# Mutating a nanobody against a bacterial VOC domain-containing protein

The target is a bacterial VOC domain-containing protein.

Target sequence: MIFEHFALNVTDIGQVVDWYCKNLGLTIVSEQKAAPFMTFLADGTGRVVLELYSRDDAAKRNFEAEHPLTFHVAFVSADAQKDKERLVAQGATFFEEVHKPDGSHLIMLRDPWGMPLQLCQRTEKF

Starting nanobody, numbered sequentially rather than by an antibody scheme: QVQLVESGGGLVQAGGSLRLSCAASGRTSNILKMGWFRQAPGKERDIVAAIAWKGDTTYYADSVKGRFTISRDNAKNTVYLQMNSLKPEDTAVYYCNAITKDRVTGRLDYSWGQGTQVTVSS

Here is the predicted structure of the unmutated complex.
């Protein structure tokens, strides 16, 4: 089995897609111009990782009511502190950070819509 | 909607200091961050500094790091930019910016002030 994507049901999909592309370096691989605006985003390797849509027949998750350890998405960061500052300047919020004994720096943020977003600056890559 | 009013600009000699202020009014409860941008003649508007409305996270452009300090007073809905060791290259119109999020729709709105002129003479 190979991981394909996870999906989010979002309210203002145009802004969510734009924010993710601009700030996380994701790219649009496929999109619908009509409801539910189903959009597939690839990461910096060109691999699809995320599906977004705006559907009224499914709940939109209230991430702010959940602890980030219940669910989060993590990205590789070359400089977690610099990425934290840049993302907060674009409307993300800081939640917590951890400096691990091996020198790794992990920063938990929320995107502007509350989705928990982790920056992983690891001493040894996975 | 938020309305933003800048003040504190002016003419100053190189090496001098200025303090900019930006007061927010209107629907201020939804502010995610405030910040400062600047635009020199013939240039694009560039980010200078930003501060999260909650917590202590700040951002500075590399060109101003160590010389400029952003701070906020939530009781007054005001953000400040302390500008020290000013250079002629800092000459620009400085704009206050806010990002707000609608609680119901999740829509982000970008609000801008009218700008305040900062001129640094050599």
């Amino acid at each position: 089995m190979i991981f394909e994507h996870f999906a989010l049901n979002v309210t203002d999909i145009g802004q969510v897609v734009d924010w993710y592309c601009k700030n996380l370096g994701l790219t649009i691989v496929s999109e619908q111009k009509a409801a539910p605006f189903m959009t597939f985003l690839a990461d910096g390797t060109g691999r699809v990782v995320l599906e977004l849509y705006s559907r009224d027949d499914a709940a939109k998750r209230n991430f702010e009511a959940e602890h980030p350890l219940t669910f989060h998405v993590a990205f590789v960061s070359a400089d977690a502190q610099k990425d934290k500052e840049r993302l907060v300047a674009q409307g993300a919020t800081f939640f917590e950070e951890v400096h691990k004994p091996d020198g790794s720096h992990l920063i938990m943020l929320r995107d502007p819509w509350g989705m928990p977003l982790q920056l992983c600056q690891r001493t040894e890559k996975f | 909607q938020v309305q933003l009013v800048e003040s504190g600009g002016g003419l100053v000699q190189a090496g001098g200091s200025l303090r900019l202020s930006c007061a927010a009014s209107g629907r201020t409860s939804n502010i995610l961050k405030m910040g400062w941008f600047r635009q020199a003649p013939g240039k694009e508007r560039d980010i200078v500094a930003a501060i999260a409305w909650k917590g202590d996270t700040t951002y500075y452009a590399d060109s101003v790091k160590g010389r400029f300090t952003i701070s906020r007073d939530n009781a007054k809905n005001t953000v400040y930019l302390q500008m020290n060791s000013l250079k002629p290259e800092d000459t620009a119109v400085y704009y206050c910016n806010a990002i707000t999020k609608d609680r119901v729709t999740g829509r982000l709105d970008y609000s801008w002030g009218q700008g305040t002129q900062v001129t640094v003479s050599s």

All structures and binding outcomes here are computed predictions, not measurements.

## Step 1: glycine 106 to asparagine

What happens when the binder's CDR3 changes from glycine 106 to asparagine?

Computed binding goes up, and the variant becomes the current lead. Both residues hydrogen bond through their backbone to target Trp113, while binder Thr57 gains a contact with target Glu85. The local contacts do not explain the gain.

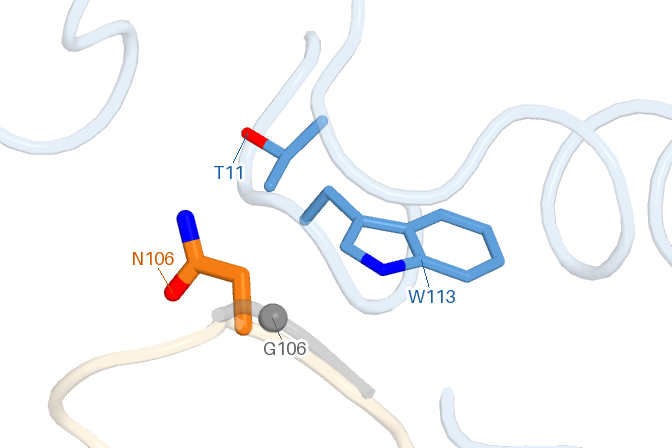
Glycine 106 to asparagine, with the old residue gray, the new one orange, and target Thr11 and Trp113 blue. The close-ups each come from a single predicted structure, whose polar contacts are dashed; a bond that most other predictions lack is treated as absent in the text.

## Step 2: leucine 32 to phenylalanine

How does leucine 32 to phenylalanine, in CDR1, fare?

It is predicted to destabilize the complex and is dropped. Leucine rests against target Gly91 and Pro112, which phenylalanine only grazes. The binder shifts, trading several contacts for others, perhaps because the ring fits poorly.

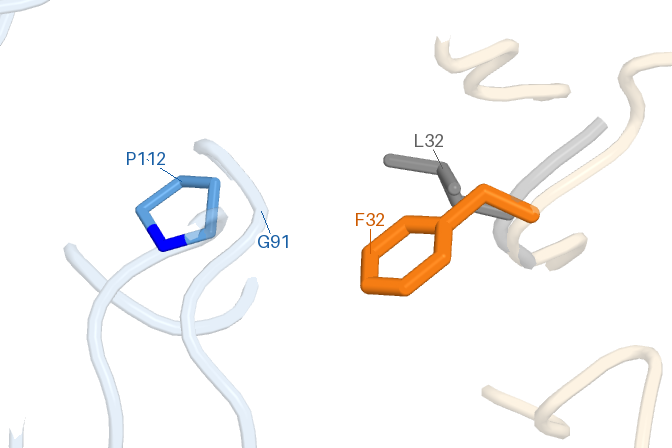
Leucine 32 to phenylalanine near target Gly91 and Pro112, with the old binder overlaid on the new pose.

## Step 3: lysine 33 to arginine

Does lysine 33 to arginine, in CDR1, make a difference?

It brings a large predicted gain and joins the current lead. Arginine keeps lysine's contact with target Ala89 and adds a hydrogen bond to that residue's backbone. With charge unchanged, its longer reach and extra hydrogen bond donors probably account for the benefit.

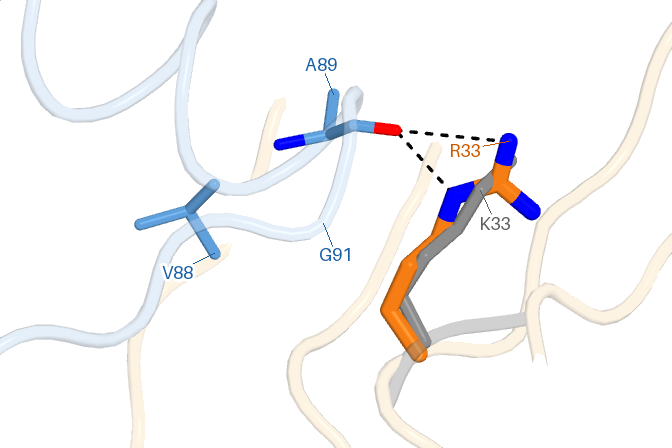
Lysine 33 to arginine beside target Val88, Ala89 and Gly91.

## Step 4: arginine 107 to methionine

What does arginine 107 to methionine do in CDR3?

Predicted affinity is much lower, so arginine stays. Methionine still touches target Asp12 but, being uncharged, cannot reproduce arginine's salt bridge to it.

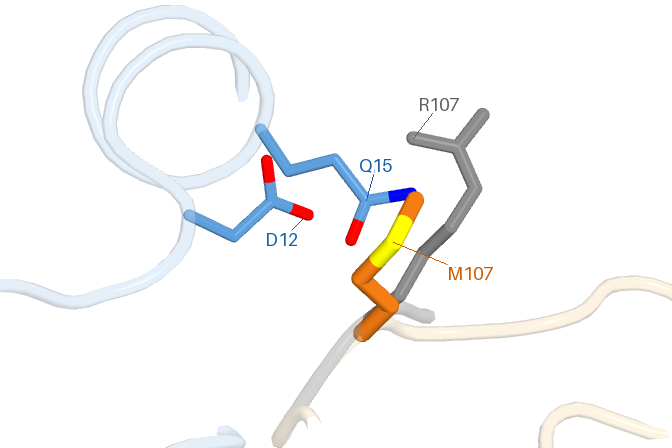
Arginine 107 to methionine with target Asp12 and Gln15.

## Step 5: arginine 107 to glutamate

What about arginine 107 to glutamate?

Computed binding falls sharply, and the mutation is discarded. In place of a complex with a salt bridge to target Asp12, the model finds no reliable arrangement. Repulsion between the two acidic side chains is a plausible cause.

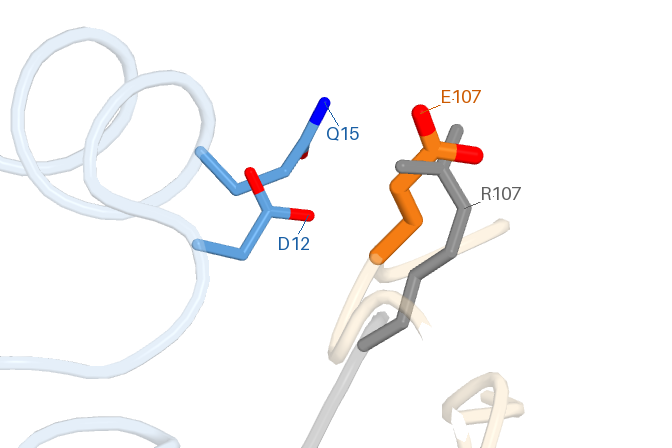
Arginine 107 to glutamate with target Asp12 and Gln15.

## Step 6: leucine 32 to alanine

How does the complex respond to leucine 32 to alanine in CDR1?

Predicted affinity is about the same, and the current lead stands. Leucine's contacts with target Gly91 and Pro112 vanish and the pose shifts. Binder Arg33 moves its hydrogen bond from the backbone of target Ala89 to that of Val88, and binder Phe37 and Ile47 meet the same helix, possibly compensating.

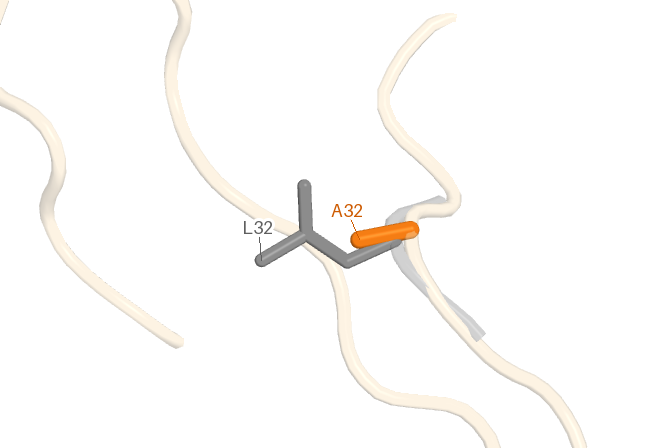
Leucine 32 to alanine, with the old binder overlaid on the new pose.

## Step 7: alanine 52 to tyrosine

What follows from alanine 52 to tyrosine in CDR2?

The variant is less likely to bind, by the model, and is set aside. Alanine only brushes target Val88, whereas tyrosine hydrogen bonds to the backbone of target Ala92 and lies against Thr93. However, the pose shifts, separating binder Leu32 from target Pro112 and binder Arg33 from target Ala89. These losses may outweigh the new contacts.

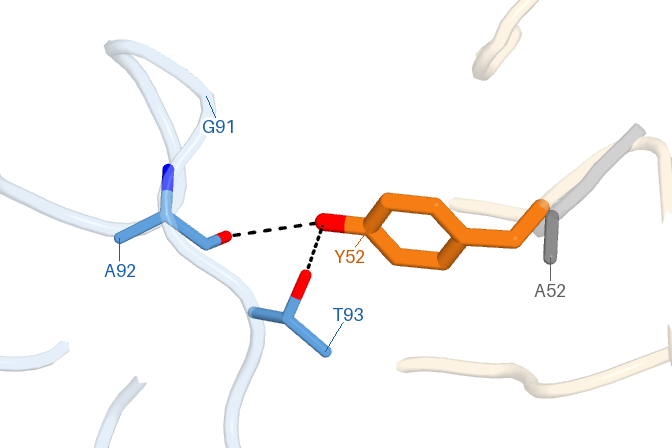
Alanine 52 to tyrosine near target Gly91, Ala92 and Thr93, with the old binder overlaid on the new pose.

## Step 8: alanine 50 to aspartate

What is the effect of alanine 50 to aspartate, also in CDR2?

The predicted loss is large, and alanine is kept. Alanine sits against target Ala89, but with aspartate the model cannot place the binder with confidence. Burying a charge against a methyl group is probably costly.

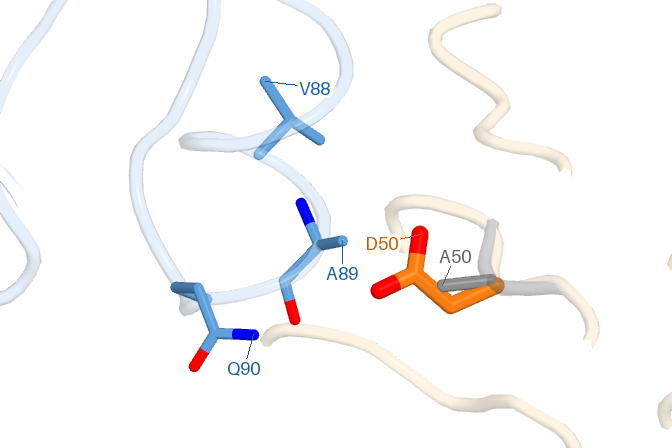
Alanine 50 to aspartate near target Val88, Ala89 and Gln90, with the variant overlaid on the earlier pose.

## Step 9: tyrosine 59 to lysine

Does tyrosine 59 to lysine, in CDR2, change the prediction?

Computed binding holds about level, so the current lead keeps tyrosine. The ring lies along target Glu85, Arg86 and Ala89. Lysine retains Glu85 and Ala89, suggesting that its long chain can stand in for the ring.

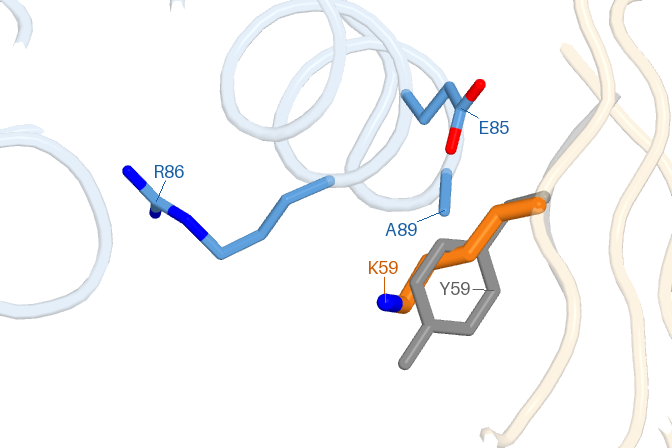
Tyrosine 59 to lysine beside target Glu85, Arg86 and Ala89.

## Step 10: arginine 107 to lysine

How does arginine 107 to lysine compare with the current lead?

Predicted affinity hardly changes, and arginine remains. The salt bridge to target Asp12 gives way to glancing contact with Asp12 and Gln15. Positive charge near Asp12 may therefore matter more than a close salt bridge.

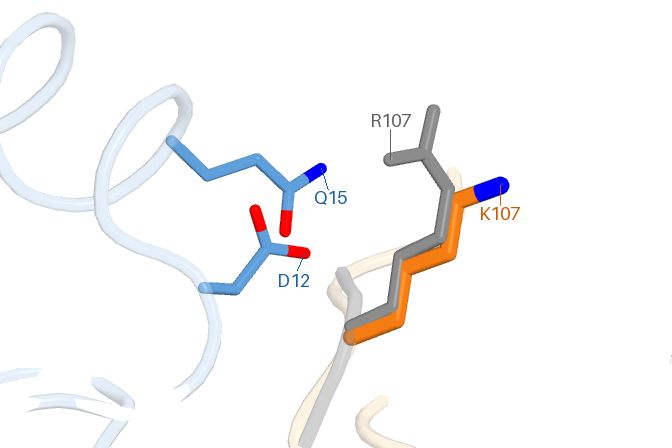
Arginine 107 to lysine with target Asp12 and Gln15.

## Step 11: tyrosine 59 to glutamate

Where does tyrosine 59 to glutamate leave the binder?

It is far less likely to bind, by the model, and tyrosine stays. Glutamate touches target Glu85, Arg86 and Ala89 just as tyrosine does, so the contacts alone do not explain this. Since lysine is tolerated, repulsion from Glu85 is a reasonable inference.

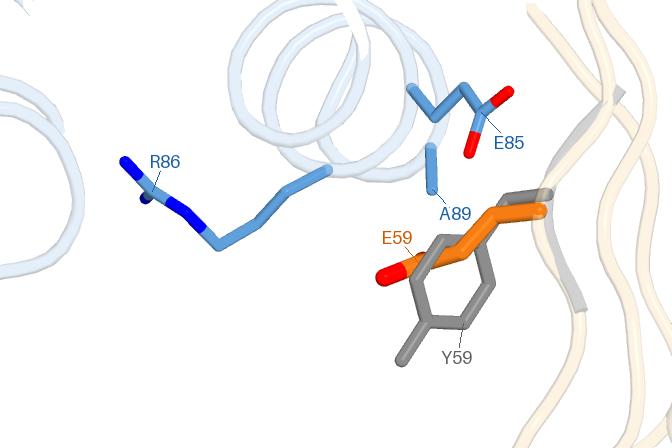
Tyrosine 59 to glutamate beside target Glu85, Arg86 and Ala89.

## Step 12: isoleucine 99 to threonine

What comes of isoleucine 99 to threonine in CDR3?

The mutation is predicted to destabilize the complex severely and is rejected. Isoleucine leans on target Gln90, while the threonine variant has no dependable pose. A smaller, more polar side chain may leave this spot poorly filled.

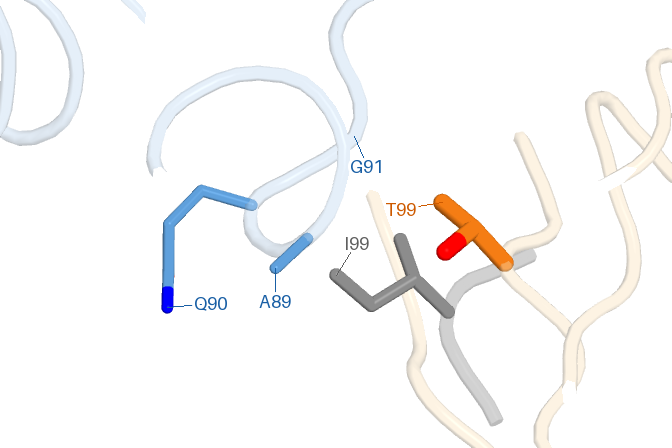
Isoleucine 99 to threonine with target Ala89, Gln90 and Gly91.

## Step 13: arginine 107 to tyrosine

How does the model judge arginine 107 to tyrosine?

Computed binding drops steeply, leaving the current lead unchanged. Tyrosine cannot replace the salt bridge to target Asp12, and no convincing pose emerges. Of the replacements tried here, only positively charged lysine holds up, which again points to charge.

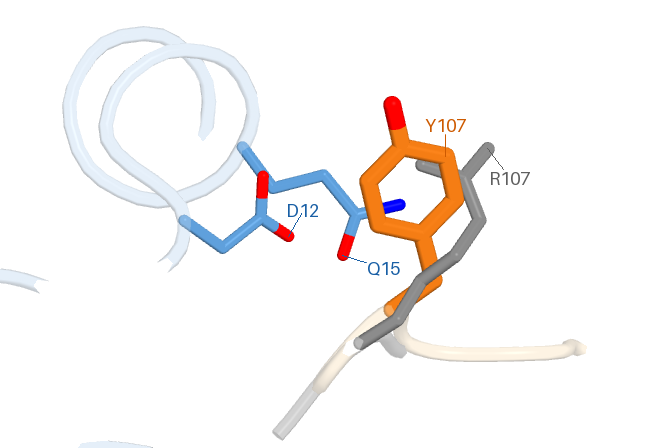
Arginine 107 to tyrosine with target Asp12 and Gln15.

## Step 14: threonine 57 to leucine

What does threonine 57 to leucine bring to CDR2?

A large predicted loss results, so threonine is retained. Both residues contact target Lys84 and Val88, but leucine loses Glu85. Threonine's small, polar side chain may better suit this charged stretch of helix.

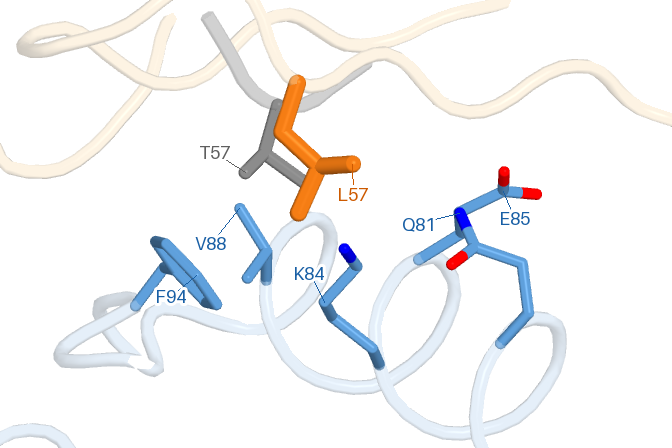
Threonine 57 to leucine among target Gln81, Lys84, Glu85, Val88 and Phe94.

## Step 15: lysine 101 to arginine

What happens with lysine 101 to arginine in CDR3?

It is predicted to stabilize the complex and enters the current lead. Arginine preserves lysine's salt bridge to target Glu64 and hydrogen bond to the Pro112 backbone, and also presses against Trp113. Binder Arg103 gains a salt bridge to target Glu64, and binder Asn106 reaches target Thr11, so the benefit may be spread across the loop.

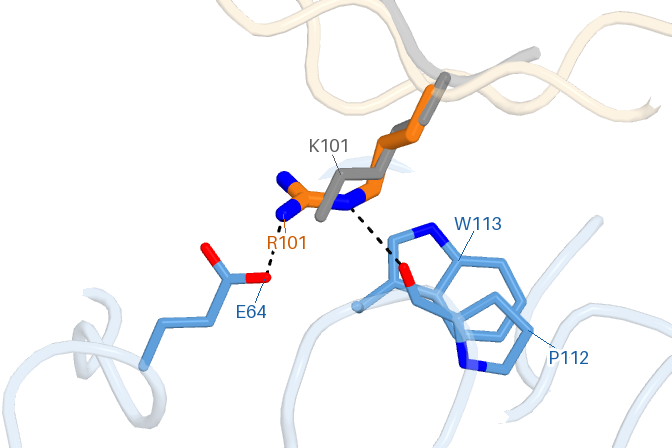
Lysine 101 to arginine with target Glu64, Pro112 and Trp113.

## Step 16: arginine 103 to tyrosine

Does arginine 103 to tyrosine, in the same loop, matter?

Predicted affinity is lower, and the mutation is not kept. Arginine pairs with target Glu64, whereas tyrosine makes no consistent contact with the target. The missing salt bridge is the likely reason.

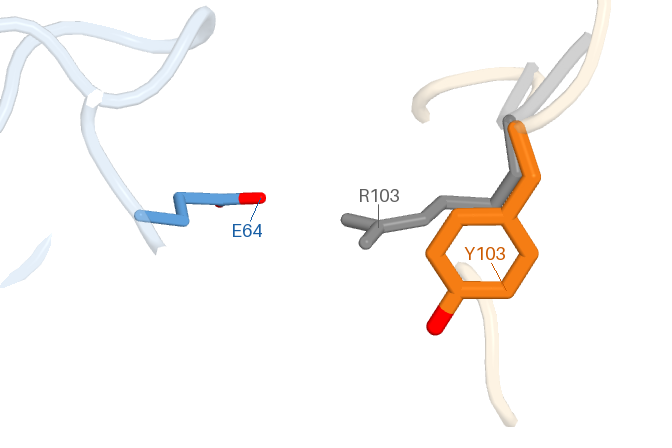
Arginine 103 to tyrosine with target Glu64.

## Step 17: arginine 101 to leucine

How does arginine 101 to leucine turn out?

Computed binding goes down greatly, so arginine stays. Leucine sustains none of arginine's contacts with target Glu64, Pro112 and Trp113, and binder Leu108 stops packing against target Gln15. The position appears to need a long, positively charged side chain.

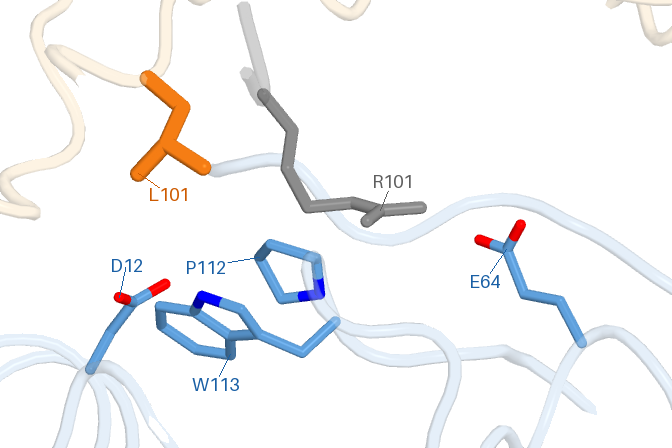
Arginine 101 to leucine with target Asp12, Glu64, Pro112 and Trp113.

## Step 18: leucine 108 to valine

What is the effect of leucine 108 to valine in CDR3?

There is no clear predicted gain or loss, and the current lead keeps leucine. Valine retains the backbone hydrogen bond to target Gln15 and contacts with Pro112 and Trp113, but no longer packs against Gln15. Elsewhere, changes seem to balance: binder Asn106 loses target Thr11 and Trp113, for example, while binder Ile99 gains target Gly91.

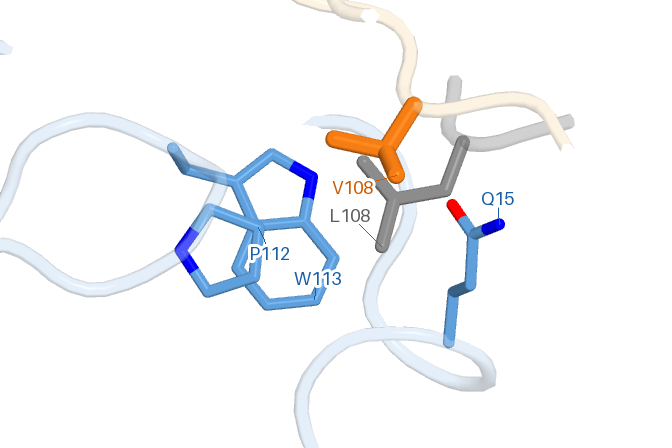
Leucine 108 to valine with target Gln15, Pro112 and Trp113.

## The resulting design

The best design combines glycine 106 to asparagine, lysine 33 to arginine and lysine 101 to arginine. Its predicted binding is far better than the starting nanobody's, and its interface is modelled with confidence.

Final sequence: QVQLVESGGGLVQAGGSLRLSCAASGRTSNILRMGWFRQAPGKERDIVAAIAWKGDTTYYADSVKGRFTISRDNAKNTVYLQMNSLKPEDTAVYYCNAITRDRVTNRLDYSWGQGTQVTVSS

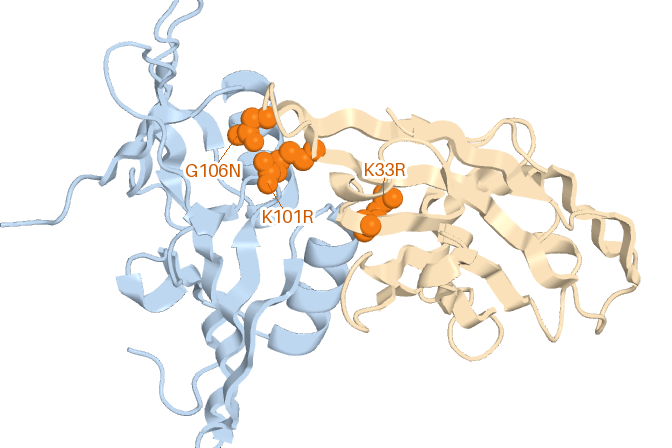
The whole final complex, with the target pale blue, the binder pale orange and side chains that differ from the start as orange spheres.

## What this target wants from a binder

The predictions favor positive charge in CDR3: Arg101 and Arg103 facing target Glu64, and arginine or lysine at 107 near target Asp12. Asparagine is preferred to glycine at binder position 106, and leucine or valine at 108 can cover target Pro112 and Trp113.

Along the target helix from Lys84 to Gln90, the model favors a binder with arginine at 33 to hydrogen bond to the backbone, small alanine at 50, compact polar threonine at 57, tyrosine or lysine at 59, and hydrophobic isoleucine at 99.

The predictions argue against removing the binder's positive charge at 101, 103 or 107, placing acidic residues at 50, 59 or 107, and using leucine at 57 or threonine at 99. They also disfavor the aromatic rings tried at 32 and 52, which shift the pose and lower computed binding even though new contacts form.